A nanobody against a PIN domain protein

The target was a PIN domain-containing protein from Campylobacterota, of which this sequence may represent a single domain: MMIKKLFFDANIILDMIDSDRGNVQKARELVYKALMKDIVLYTSCDILSNVYYVGRKKLEKSILVEEMLRILEIFDIVAIDKSLAYNALLENKIHLPLDFEDLLQSQCAMVSECDLIVTNDKKFAKAKVKHLSLDEALRTI

The starting binder was a nanobody of 115 residues: EVQLVESGGGLVQAGESLRLSCAASGSISRPVETGWYRQPPGKQREGVAAIFDESLLIYAESVKGRFAISKANAKNTVYLQMNSLRPEDTAVYYCKVRVEGKNYWGQGTQVTVSS

Folding the sequences together gives this model.
Amino acid sequence: MMIKKLFFDANIILDMIDSDRGNVQKARELVYKALMKDIVLYTSCDILSNVYYVGRKKLEKSILVEEMLRILEIFDIVAIDKSLAYNALLENKIHLPLDFEDLLQSQCAMVSECDLIVTNDKKFAKAKVKHLSLDEALRTI
Amino acid sequence: EVQLVESGGGLVQAGESLRLSCAASGSISRPVETGWYRQPPGKQREGVAAIFDESLLIYAESVKGRFAISKANAKNTVYLQMNSLRPEDTAVYYCKVRVEGKNYWGQGTQVTVSS
Repeated sequence: MMIKKLFFDANIILDMIDSDRGNVQKARELVYKALMKDIVLYTSCDILSNVYYVGRKKLEKSILVEEMLRILEIFDIVAIDKSLAYNALLENKIHLPLDFEDLLQSQCAMVSECDLIVTNDKKFAKAKVKHLSLDEALRTI
Repeated sequence: EVQLVESGGGLVQAGESLRLSCAASGSISRPVETGWYRQPPGKQREGVAAIFDESLLIYAESVKGRFAISKANAKNTVYLQMNSLRPEDTAVYYCKVRVEGKNYWGQGTQVTVSS
């Protein structure tokens, strides 16, 4: 399988910027390996808000803002319009126990045509786009 | 606008060394990546060595221990020291800078390693 596009969830992005989480080296390694192979990296606007509020609990604001600017240097951002949000809600209506944020991220990965979603969350909702852990993604690219 | 000019390529014998230079012109504000890529004959371009976030050095496995990337900020120049060269290192070598969400590439410099 030739991988051209990866979607990162909020926890993987937080792993990149917060050394206390224990995965910073692996997360940065995945990003830099992907860039060296011309793989396009995606995340979504809602993940940026989540990253800010979670990250503010652990990082000084000036440091966090700088790190988030670097995320924008690295990642393309998937816009969330009405159609994308509506489709995520329709999916959640059918599968009520699933996490809405996971379904929203899956919709973002699908419309941007990402090959894989990178997440360490085993509870990540079953999505049409395949998901891999950070370790699995490192072995695959 | 960033412009990159490589120099230092040439024809050498296996086991010899070359040092590539990449001079950058224009305004560069803390690039995400500064590095070297190469395109061997008939193959796709591949990453060789890079400096990420001004501090993290990453090398392709095939060049670890033989190549060293370094940077002279005062000269706005990045270098690739290539030691113990092998015929499989024969390629066009490109300088790359990623800054403000854009990739900038040099024109390339030919390195040919004969046996």

Residues are numbered sequentially along each chain, without an antibody numbering scheme. The site was mostly helical, with the target's Y32, L35, M36 and I74 offering hydrophobic surface and its E66, R70 and E73 supplying charge. Target residues M2 and D38 lay in loops. Every structure and every effect of a mutation described here came from prediction, and none was measured.

The first trial was D53E, in the nanobody's CDR2. The aspartate made a hydrogen bond to the target's Y32 and lay against its R70, with which it formed a salt bridge. Modeling suggested that, upon D53E, the binder gained affinity for the target. The glutamate kept the salt bridge and rested against Y32 in place of the hydrogen bond. Its extra methylene may have let the carboxylate meet the arginine more comfortably. The mutation was carried forward.

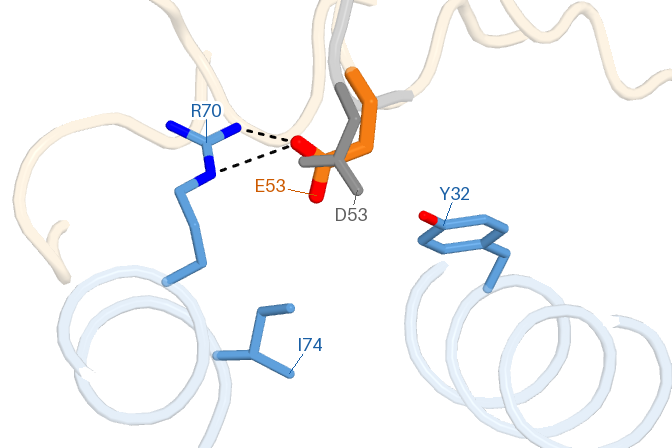
D53E is shown with the target's Y32, R70 and I74, the old side chain in gray, the new one in orange and target residues in blue. Here and below, any dashes link polar atoms that lie close in one sampled model; the description keeps to bonds found in a majority of the models.

The second trial was F52I, next door in CDR2, where the phenylalanine sat against the target's Y32, L35 and M36. Compared with the best design so far, the variant was predicted to be far worse. The model could not place it on the target with confidence, so there were no new contacts to interpret. Isoleucine is hydrophobic too, but it is smaller and branches close to the backbone, and it probably could not cover the patch as a broad, flat ring did. The phenylalanine stayed.

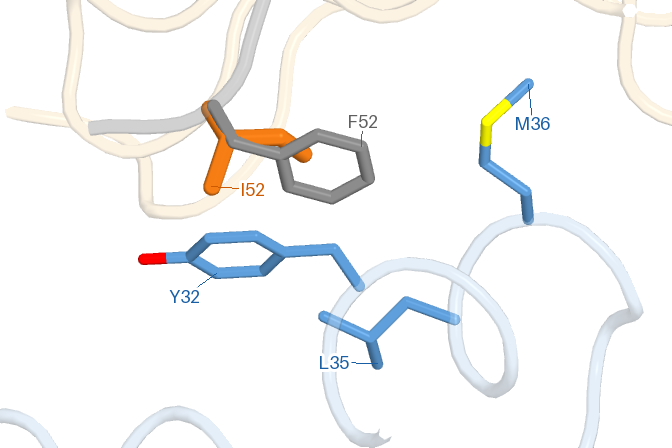
F52I is shown with the target's Y32, L35 and M36.

The third trial, L56T, changed another CDR2 residue, a leucine that leaned on the target's Y32. With L56T introduced, the predicted affinity rose. Threonine still touched Y32, while the binder's V32 lost its contact with the target's E73. These contacts do not explain the gain, although a smaller, partly polar side chain might suit a position that remains partly exposed to water. L56T joined D53E in the best design so far.

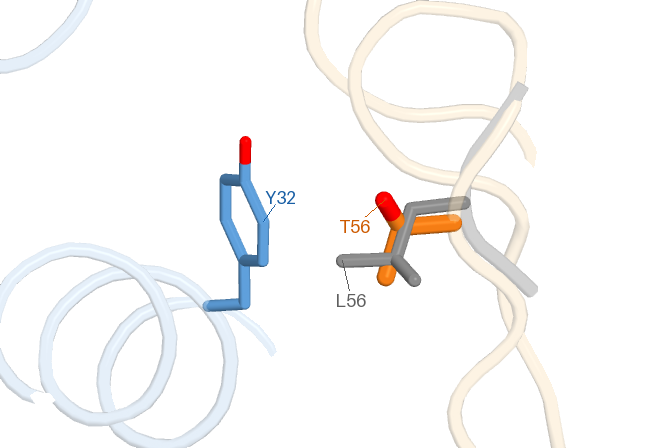
L56T is shown with the target's Y32.

The fourth trial repeated F52I, now with threonine at binder position 56. As before, the phenylalanine lay against the target's Y32, L35 and M36. Under this mutation, the interface was expected to become much weaker, and again no reliable binding arrangement emerged. The nearby change had apparently done nothing to relieve the need for the ring, and F52 was retained.

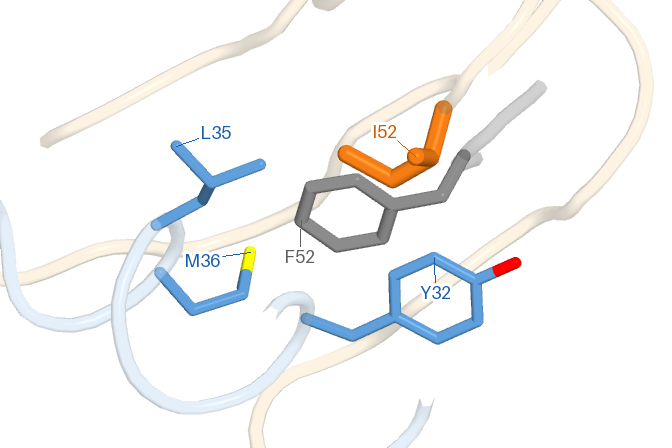
F52I is shown in the L56T background with the target's Y32, L35 and M36.

The fifth trial moved to CDR3 with G101A, at a glycine that only grazed the target's E73. Against the best design so far, the variant roughly tied on predicted affinity. Alanine rested against E73 and made a hydrogen bond to it through its own backbone. There seemed to be room for a methyl group, but the added contacts brought no clear benefit, and the glycine was kept.

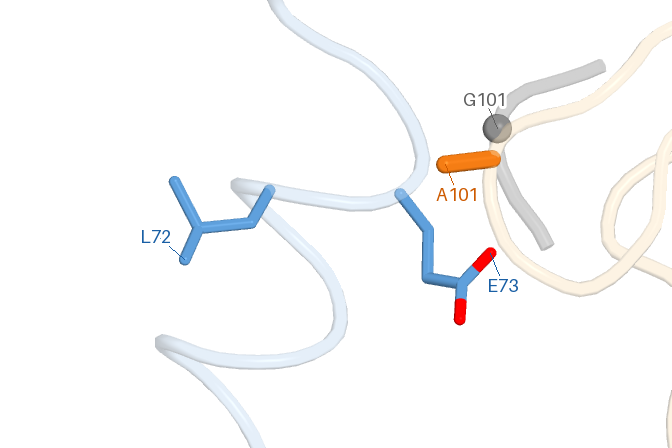
G101A is shown with the target's L72 and E73.

The sixth trial was R30L, in CDR1. The arginine's backbone made a hydrogen bond to the target's R70, which also left their positive charges close together. Modeling suggested that the binder lost affinity upon this mutation. Leucine hardly reached R70, and the hydrogen bond was gone. Elsewhere, the binder's V32 regained contact with the target's E73, and its E53 made a hydrogen bond to the target's Y32. Removing a possible repulsion was evidently not enough, perhaps because the backbone bond mattered more or because leucine suited these charged surroundings poorly. R30L was discarded.

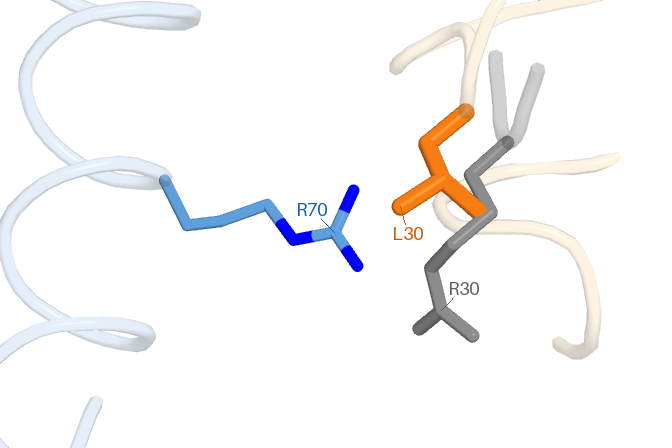
R30L is shown with the target's R70.

The seventh trial, E53S, returned to the CDR2 glutamate that touched the target's Y32 and formed a salt bridge with its R70. Relative to the best design so far, the prediction was far worse. Serine had no salt bridge and only brushed Y32, and renewed contact between the binder's V32 and the target's E73 did not compensate. A short, neutral side chain presumably gave up both the charge and the reach that were useful here. The glutamate remained.

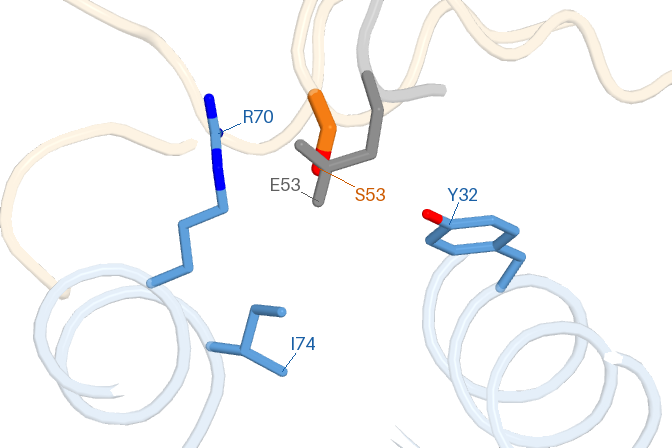
E53S is shown with the target's Y32, R70 and I74.

The eighth trial, E53D, put the original aspartate in place of that same glutamate, with its Y32 contact and R70 salt bridge. With E53D introduced, the computed affinity fell. Aspartate recovered its hydrogen bond to the target's Y32 and both touched and paired with R70, and the binder's R30 no longer sat close to that like charge. On paper this looked attractive, so the contacts alone do not account for the loss. The result did agree with the first trial, and taken with serine it suggested that the negative charge mattered most and the longer reach added to it. E53 was kept.

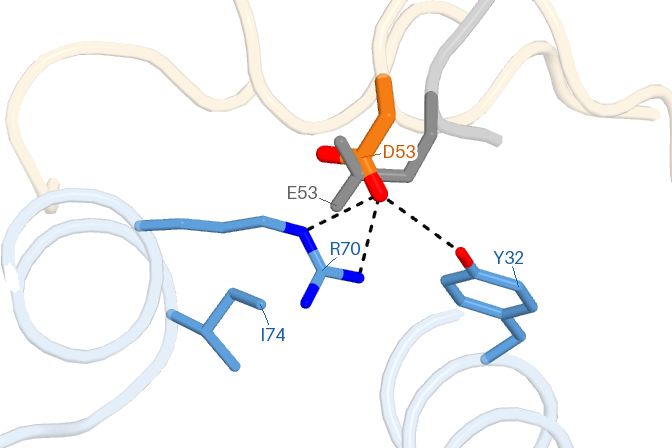
E53D is shown with the target's Y32, R70 and I74.

The ninth trial was E100N, at a CDR3 glutamate whose backbone made a hydrogen bond to the target's E73. Under E100N, the interface was expected to be about as strong as before. Asparagine preserved the bond, and the binder's G101 gained a backbone hydrogen bond to E73 as well. A main-chain interaction can survive a change of side chain, which probably explains why losing the charge made so little difference. The mutation was not adopted.

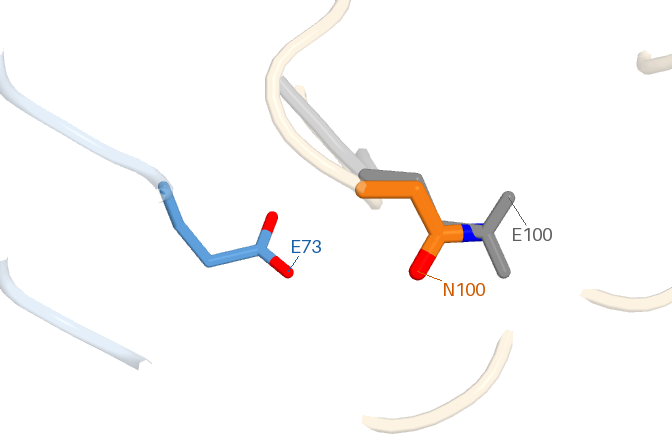
E100N is shown with the target's E73.

The tenth trial, R98L, replaced a CDR3 arginine that made hydrogen bonds to the backbone of the target's E73 and I74. Against the best design so far, the variant won on predicted affinity. Leucine itself made only glancing contact with E73, and the gains appeared elsewhere. The binder's R30 formed a salt bridge with the target's E66, its V32 settled against E73, and its framework residue G47 made a main-chain hydrogen bond with the backbone of the target's M36. Removing the long, charged side chain may have let the whole nanobody seat itself better. R98L was carried forward alongside D53E and L56T.

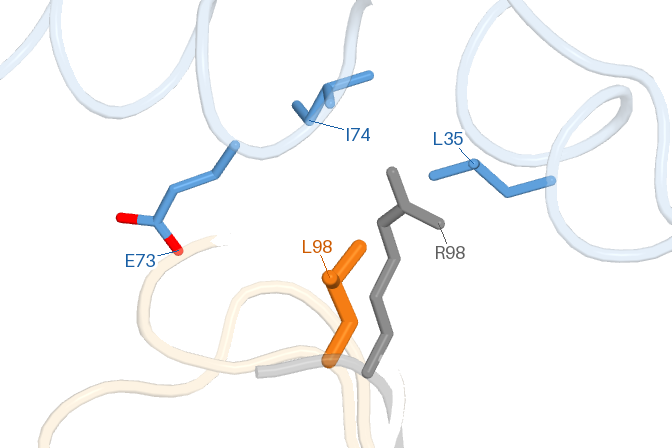
R98L is shown with the target's L35, E73 and I74.

The eleventh trial was F52L, at the CDR2 phenylalanine that still covered the target's Y32, L35 and M36. Modeling suggested that the binder lost a great deal of affinity, and it yielded no trustworthy placement on the target. Leucine lacks isoleucine's branch next to the backbone, so that branch was unlikely to be the whole explanation for the earlier losses. More probably, neither aliphatic residue could replace the size and flat face of the ring. F52 stayed.

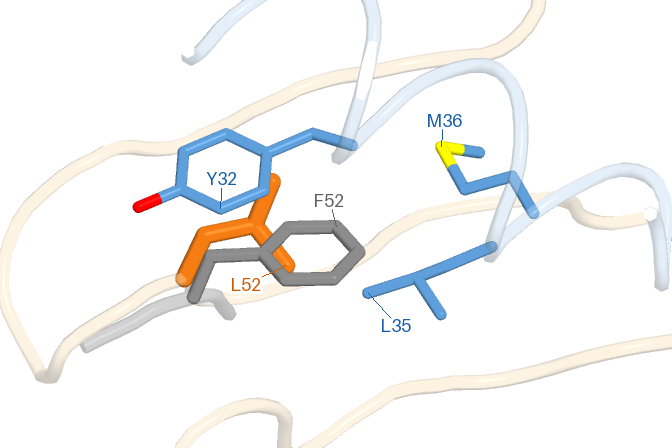
F52L is shown with the target's Y32, L35 and M36.

The twelfth trial, E33L, changed a CDR1 glutamate that lay just within reach of the target's L35 and M36. Compared with the best design so far, it was predicted to bind less well. Leucine did nestle against L35, and the binder's Q44 picked up contact with the target's M2. However, the binder's R30 lost its backbone hydrogen bond to the target's R70, and its A50 came away from M36. The local hydrophobic match seemed to come at the price of shifting the rest of the interface, and the mutation was dropped.

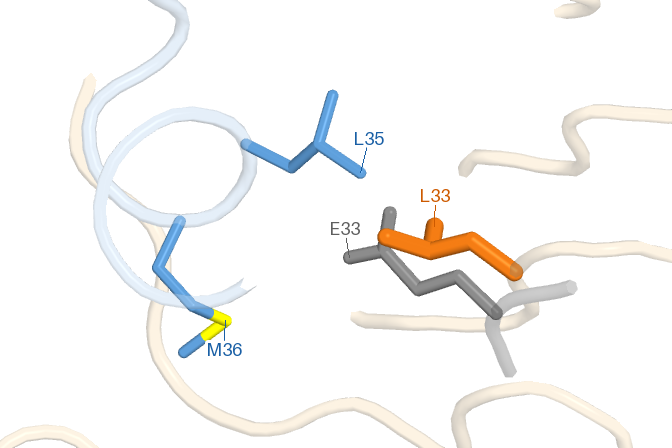
E33L is shown with the target's L35 and M36.

The thirteenth trial was V32I, in CDR1, where the binder's valine rested on the target's E73 and I74. With V32I introduced, the predicted affinity held about steady. Isoleucine kept those contacts and extended to the target's R70. The position appeared to accept either branched hydrophobic residue, with little reward for the extra carbon, so the valine was retained.

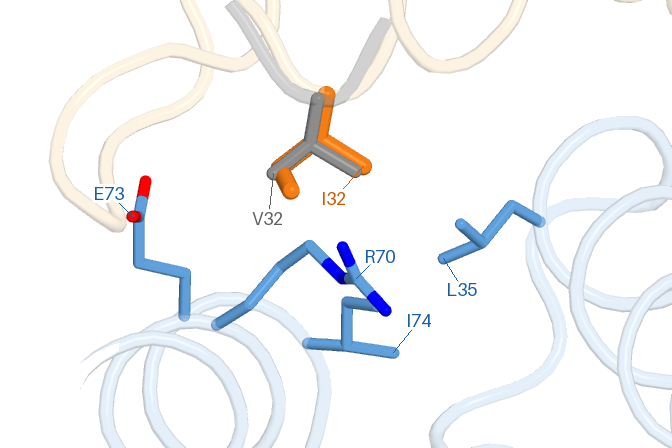
V32I is shown with the target's L35, R70, E73 and I74.

The fourteenth trial, P31Y, replaced a CDR1 proline that was only lightly in touch with the target's R70. Under P31Y, the interface was expected to become weaker. Tyrosine found no consistent contact with the target. The binder's R30 lost both its salt bridge to E66 and its backbone bond to R70, and its G101 lost the backbone bond to E73. Proline restricts the main chain, and it probably helped hold the loop in a shape that presented its neighbor to the target. It was left in place.

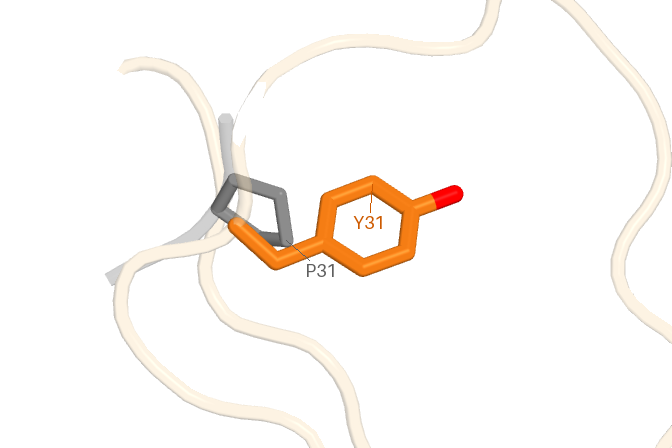
P31Y is shown with no target residue close enough to be drawn.

The fifteenth trial was R30N. By now this CDR1 arginine had a salt bridge with the target's E66 as well as its backbone hydrogen bond to R70, whose like charge remained nearby. Against the best design so far, the variant came out about level on predicted affinity. Asparagine gave up the salt bridge but kept the backbone bond, and the binder's V32 gained contact with R70. The lost attraction and the relieved repulsion may have canceled. The contrast with leucine, although tested in an earlier background, suggested that the backbone bond counted for more than the charge. R30N was not adopted.

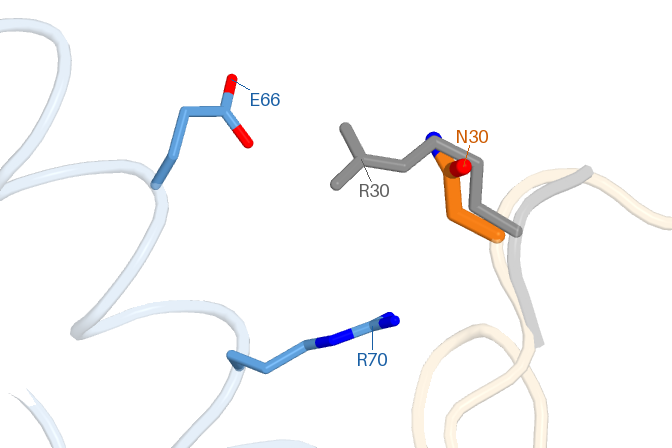
R30N is shown with the target's E66 and R70.

The best design overall carried D53E, L56T and R98L. It was predicted to bind far better than the starting nanobody, although confidence in its modeled interface was only moderate. Its sequence was: EVQLVESGGGLVQAGESLRLSCAASGSISRPVETGWYRQPPGKQREGVAAIFEESTLIYAESVKGRFAISKANAKNTVYLQMNSLRPEDTAVYYCKVLVEGKNYWGQGTQVTVSS

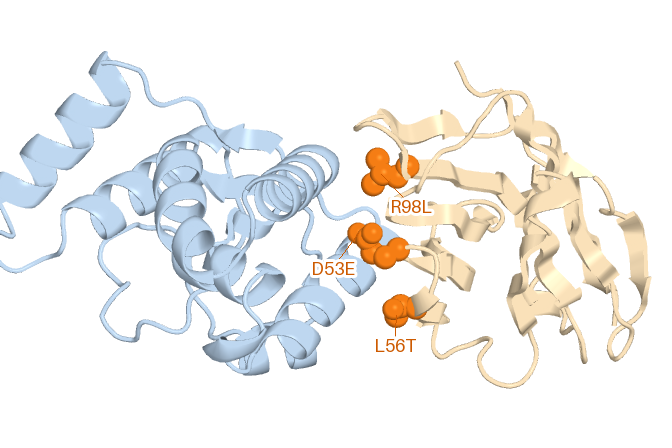
The whole final complex is shown with the target in pale blue, the binder in pale orange and the side chains that differ from the start as orange spheres.

For this target, the predictions favored above all a phenylalanine at binder position 52, covering the target's Y32, L35 and M36, and an acid at position 53 to pair with its R70, preferably glutamate. Around that center, threonine was preferred to leucine at 56, leucine to arginine at 98, and valine or isoleucine served at 32 against the target's E73 and I74. The binder's Y37, G47, A50 and I58 gathered around the target's M36, and its R45 paired with D38, though none of these was varied.

The predictions also favored keeping proline at binder position 31 and a polar residue at 30, either arginine or asparagine, with its backbone bonded to the target's R70. Positions 100 and 101 met the target's E73 through their backbones and tolerated the modest changes tried. The changes to avoid were a smaller aliphatic residue at 52, a short neutral one at 53, leucine at 30 or 33, and tyrosine at 31. A new contact at the mutated residue was a poor guide by itself, and was best judged alongside what the rest of the modeled interface kept or lost.